The target was an endonuclease-reverse transcriptase from Ditrysia, or possibly one domain of it: MQKQTAELTNTIMDKIEEKLKPIVEENNILKLKIKNLENKVELLERDKKSNNIIIHGLHEEETSKLQLLKNVKKRILDELHIRIETVEINKIHRTGHSKKGDKPRPILISLVSGLKKREIIKNKKKLKE

The starting design was a 63-residue minibinder: LSKYEIADLFQDYLRRKGFPYYDVIFLPPPPKSPEEEEKLLKEAFEEMEEVIKELIKEEEEEE

The site centred on a target strand running from Asn52 to His56, which paired with a short binder strand through backbone hydrogen bonds. The binder's two helices and its loops met the surrounding surface, a mix of hydrophobic patches and charged side chains. All structures and binding outcomes here were computed from models, not measured.

The first mutant, D23L+M48L, changed the binder's strand and second helix. Asp23 had paired with the backbone of target Asn52 and Ile54 and formed a salt bridge with Lys117, while Met48 rested on target His56. The modelled interaction was essentially unchanged, and the starting design remained the parent sequence. Leu23 kept the backbone bonds and added packing on target Ile53 and Ile120, whereas Leu48 made no lasting contact. The new hydrophobic packing may have offset the losses.

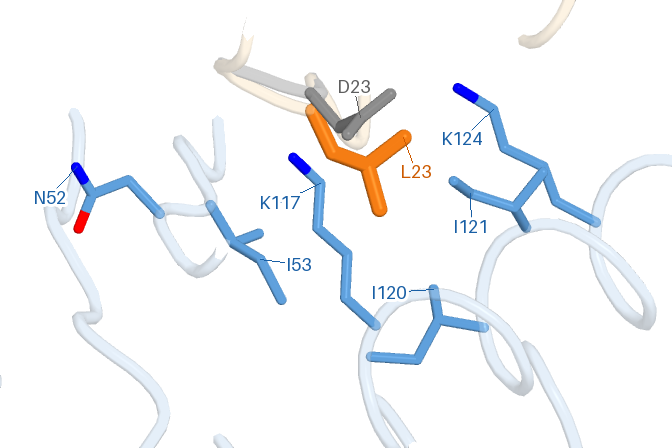
D23L, with the old side chain in gray, the new one in orange and target residues, including Ile53, Lys117 and Ile120, in blue. Only one of the repeated predictions is pictured each time, with dashes for its possible hydrogen bonds; the text counts only contacts that most of the models share.

E59L replaced a glutamate near the end of the second helix that had formed a salt bridge with target Lys49. This mutant was predicted to bind more tightly and became the parent sequence. Leu59 settled against target Leu43, while binder Pro20 and Tyr21 gained contact with target Leu44. Covering these leucines was probably worth more than a salt bridge that had to compete with water.

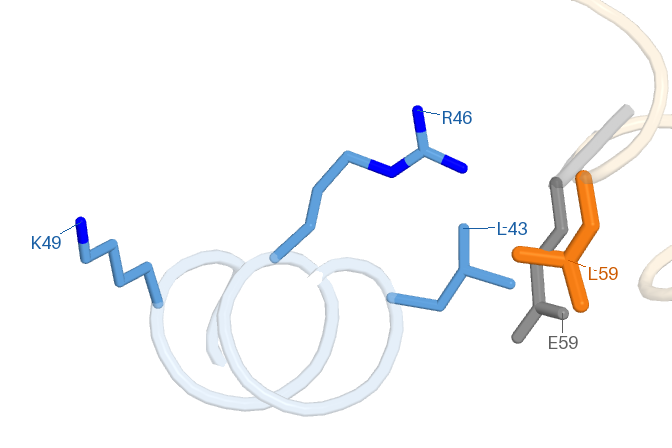
E59L beside target Leu43, Arg46 and Lys49.

In the loop before the binder's strand, Y21N removed a ring that lay against target Leu44, Asp47 and Lys48. The modelled interaction got weaker, so tyrosine stayed. Asn21 retained the backbone hydrogen bond to target Lys117 and added one to the backbone of Lys48, but neither it nor binder Pro20 packed against target Leu44. A small amide apparently could not replace the broad aromatic surface.

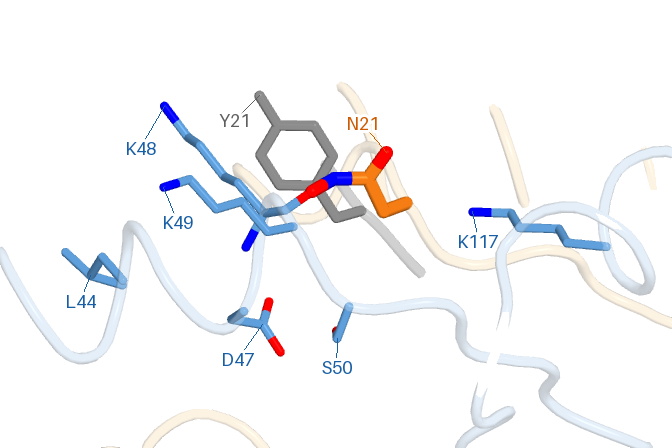
Y21N with target Leu44, Asp47, Lys48 and Lys117.

L14E+V51I altered both helices. Binder Leu14 had only grazed target Ile54, and Val51 sat on target Thr95 and Pro106. The pair was far inferior by the score and was dropped. No reliable binding arrangement emerged, leaving no new contacts to interpret. A charge near a hydrophobic patch or extra bulk at position 51 could have been responsible, but the effects were not separated.

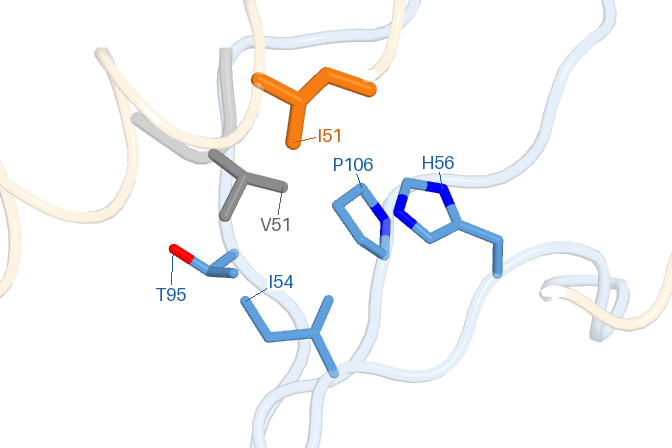
V51I among target Ile54, His56, Thr95 and Pro106.

Next came F10L, at a first-helix phenylalanine with no consistent target contact. The substitution was predicted to be advantageous and was carried forward. Leu10 reached target His56, and binder Leu14 now packed against target Ile54. The smaller side chain may have let the helix sit more closely over the target strand.

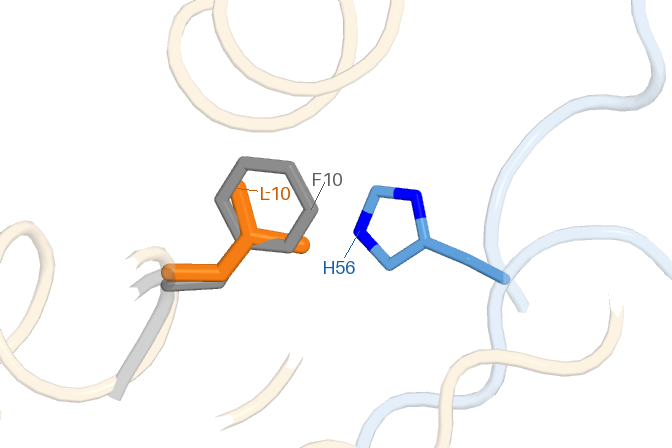
F10L next to target His56.

Y21D returned to the loop tyrosine that covered target Leu44, Asp47 and Lys48. Predicted binding was weaker, and the parent sequence was retained. Asp21 touched target Lys49 and Ser50 instead, while binder Pro20, Tyr22 and Leu59 lost their respective contacts with target Leu44, Asp47 and Leu43. The ring seemed to help hold this whole part of the binder against the target helix.

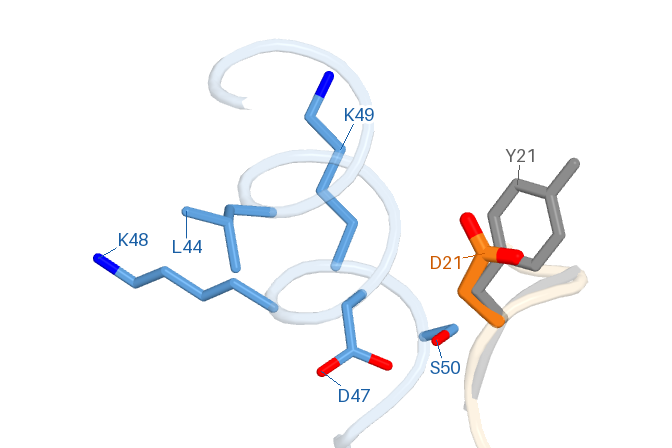
Y21D with target Leu44, Asp47, Lys48, Lys49 and Ser50.

A44Q lengthened a second-helix alanine that had just brushed target His56. It was predicted to be severely damaging and was not kept. The binder could no longer be placed with confidence. Such a faint original contact did not explain the result, although glutamine may have been too large for the space around the helix.

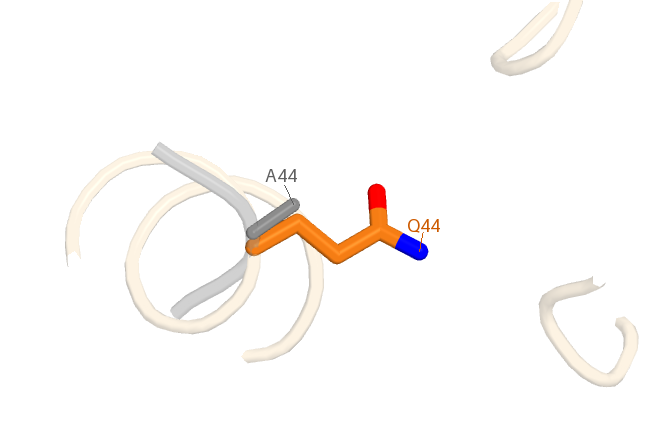
A44Q, with the mutant laid onto the parent sequence's pose.

V24S+I25L changed neighbours in the binder's strand. The backbone of Val24 had hydrogen-bonded to target Lys124, while Ile25 packed against target Ile53 and paired with the backbone of Ile54 and His56. The modelled interaction became much weaker, and both substitutions were discarded. The position of the binder was uncertain. Valine and isoleucine branch close to the backbone and favor strands, so replacing them may have undermined the pairing, though neither change could be blamed alone.

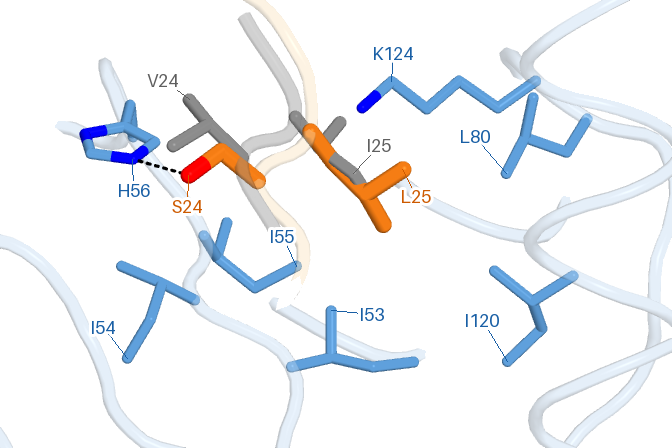
V24S+I25L with target Ile53 through His56, Leu80, Ile120 and Lys124.

G18I put a branched side chain on a binder loop glycine that lay at the edge of contact with target Leu44. The mutant was predicted to bind far more weakly, so glycine remained. No dependable complex was obtained. Glycine can adopt backbone angles that isoleucine resists, and the turn out of the first helix may have required them.

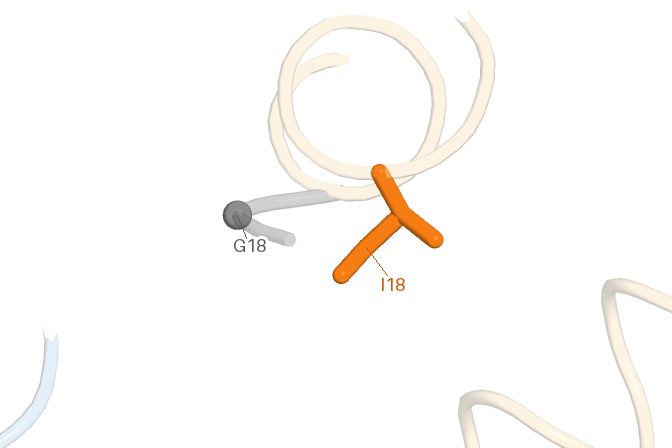
G18I, superimposed on the pose of the parent sequence.

I25Q changed only the strand isoleucine that met target Ile53 and paired with Ile54 and His56. By the score it was greatly inferior, and it was set aside. The model gave no trustworthy placement. Glutamine probably suited this hydrophobic spot poorly, and the earlier mutant containing Leu25 left open that shape mattered as well.

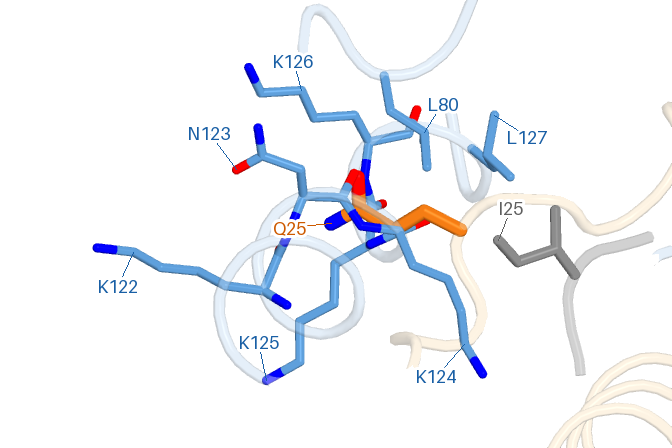
I25Q laid onto the parent sequence's pose, with target Leu80 and Lys122 through Leu127.

V51Y introduced an aromatic ring where the second helix rested on target Thr95 and Pro106. The prediction was one of heavy damage, and valine was kept. Tyr51 contacted target His56 instead, and the binder shifted. Binder Asp8 gained salt bridges to target Lys124 and Lys128, but Ser2, Lys3 and Tyr4 on the binder lost earlier contacts. The ring was probably too large for valine's place, with consequences reaching across the interface.

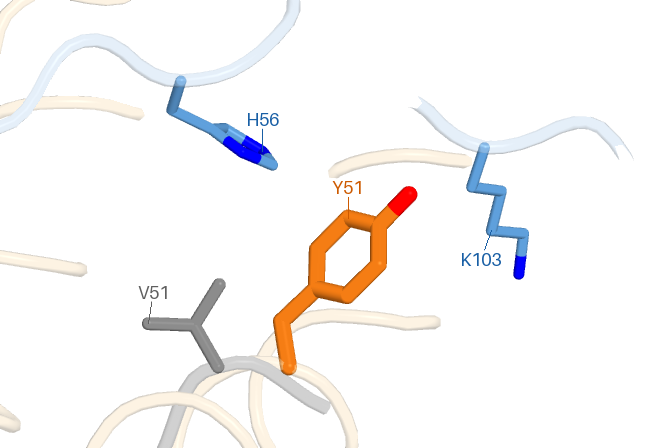
V51Y near target His56 and Lys103, with the old binder laid onto the new pose.

K3R+E47Q made a conservative change in each helix. Lys3 had formed a salt bridge with target Glu79 and touched Leu127, while Glu47 hydrogen-bonded to target His56 and lay on Pro106. The modelled interaction got stronger, and both substitutions entered the parent sequence. Arg3 preserved lysine's contacts despite approaching the like charge of target Arg75. Gln47 stayed on target Pro106 and bonded to the backbone of Pro104, and binder Tyr4 gained packing on target Leu127. The new bond or the new packing may have helped, but neither substitution was tested alone.

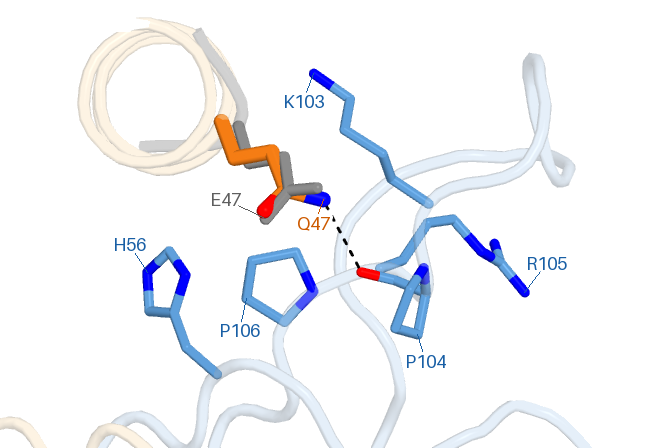
E47Q with target His56 and Lys103 through Pro106.

Near the binder's C terminus, E62S removed a glutamate that formed a salt bridge with target Arg46. Predicted binding was about the same, and the parent sequence stood. Ser62 found no regular partner, suggesting that this peripheral charge pair contributed little.

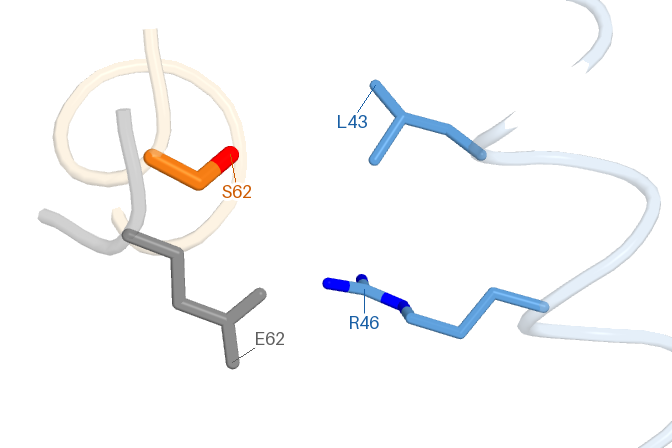
E62S beside target Leu43 and Arg46.

One helical turn earlier, E58S shortened a glutamate in marginal contact with target His93. It was predicted to be tolerated, without a gain, and was not adopted. Ser58 had no persistent contact, while binder Glu54 picked up a hydrogen bond to target His93. There was apparently little to lose at position 58.

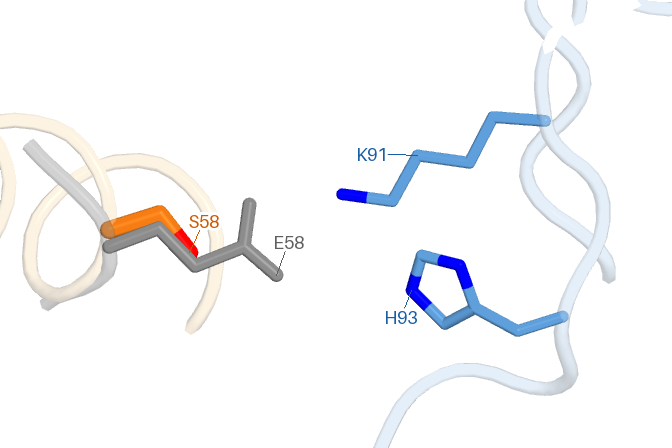
E58S near target Lys91 and His93.

P28G replaced the proline just beyond the binder's strand, which leaned on target Gly57. The mutant was level with the parent sequence by the score, so proline stayed. Gly28 only skimmed target His56 and Gly57. Binder Leu27 left target Leu58 but gained packing on Leu127 and a backbone hydrogen bond to Arg75, a rearrangement that may have compensated.

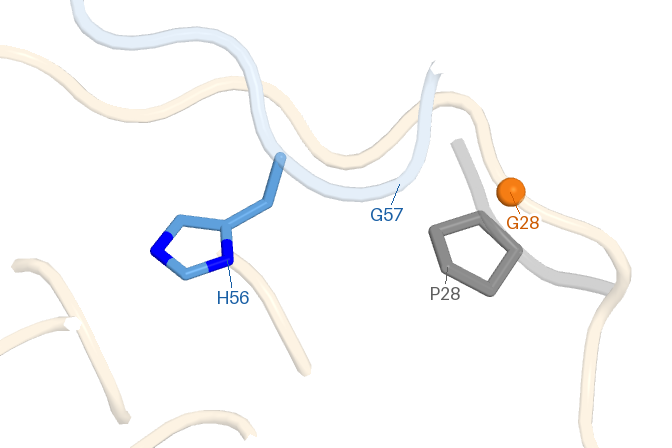
P28G with target His56 and Gly57.

Y21R+E58D changed both the tyrosine lying on target Leu44, Asp47 and Lys48 and the glutamate near target His93. The pair was predicted to bind more weakly and was left behind. Arg21 kept only the backbone bond to target Lys117, Asp58 made no stable contact, and binder Pro20, Tyr22 and Leu59 again lost packing. The resemblance to Y21D made the missing ring the likelier cause, although this mutant did not isolate it.

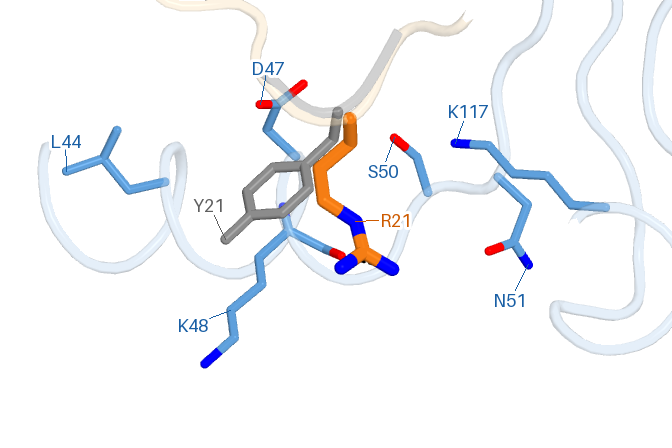
Y21R among target Leu44, Asp47, Lys48 and Lys117.

Y22T+M48T placed threonines in the loop and second helix. Tyr22 had touched target Asp47, Asn52, Ile54 and Leu108, and Met48 lay against target Ile54 and His56. The modelled interaction held roughly steady, and neither substitution was taken up. Thr22 hydrogen-bonded to target Asp47 while still touching Asn52 and Ile54, and Thr48 bonded to target His56. These bonds, along with new packing by binder Leu14 and Phe19, may have balanced the lost bulk.

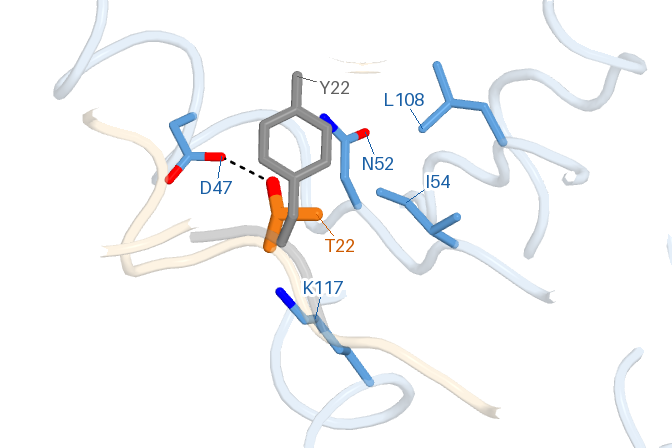
Y22T with target Asp47, Asn52, Ile54 and Leu108.

The best design carried K3R+F10L+E47Q+E59L, had a confidently modelled interface and was predicted to bind far more tightly than the start: LSRYEIADLLQDYLRRKGFPYYDVIFLPPPPKSPEEEEKLLKEAFEQMEEVIKELIKELEEEE

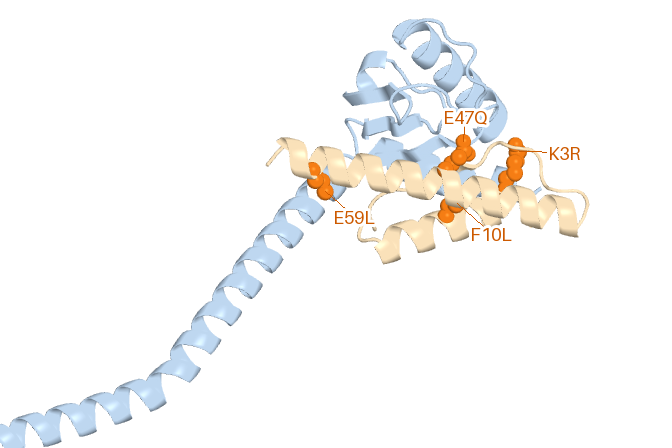
The final complex, with the target in pale blue, the binder in pale orange and side chains that differ from the start as orange spheres.

Overall, the predictions favored a binder strand paired with target Asn52 to His56, with valine and isoleucine at binder positions 24 and 25. Around it, they favored an aromatic Tyr21 over target Leu44, Leu59 against target Leu43, Leu10 on target His56 and a compact Val51 on target Thr95 and Pro106. Arg3, beside target Glu79, and Gln47, bonded to the backbone of target Pro104, were favored as a pair.

Binder positions 28, 58 and 62 tolerated smaller side chains, and 22, 23 and 48 accepted the paired changes tried. The salt bridges from positions 23, 59 and 62 appeared dispensable. The changes to avoid, according to the predictions, were small polar or charged replacements for Tyr21, a polar residue at 25, bulky side chains at 18, 44 or 51, and the combinations L14E+V51I and V24S+I25L.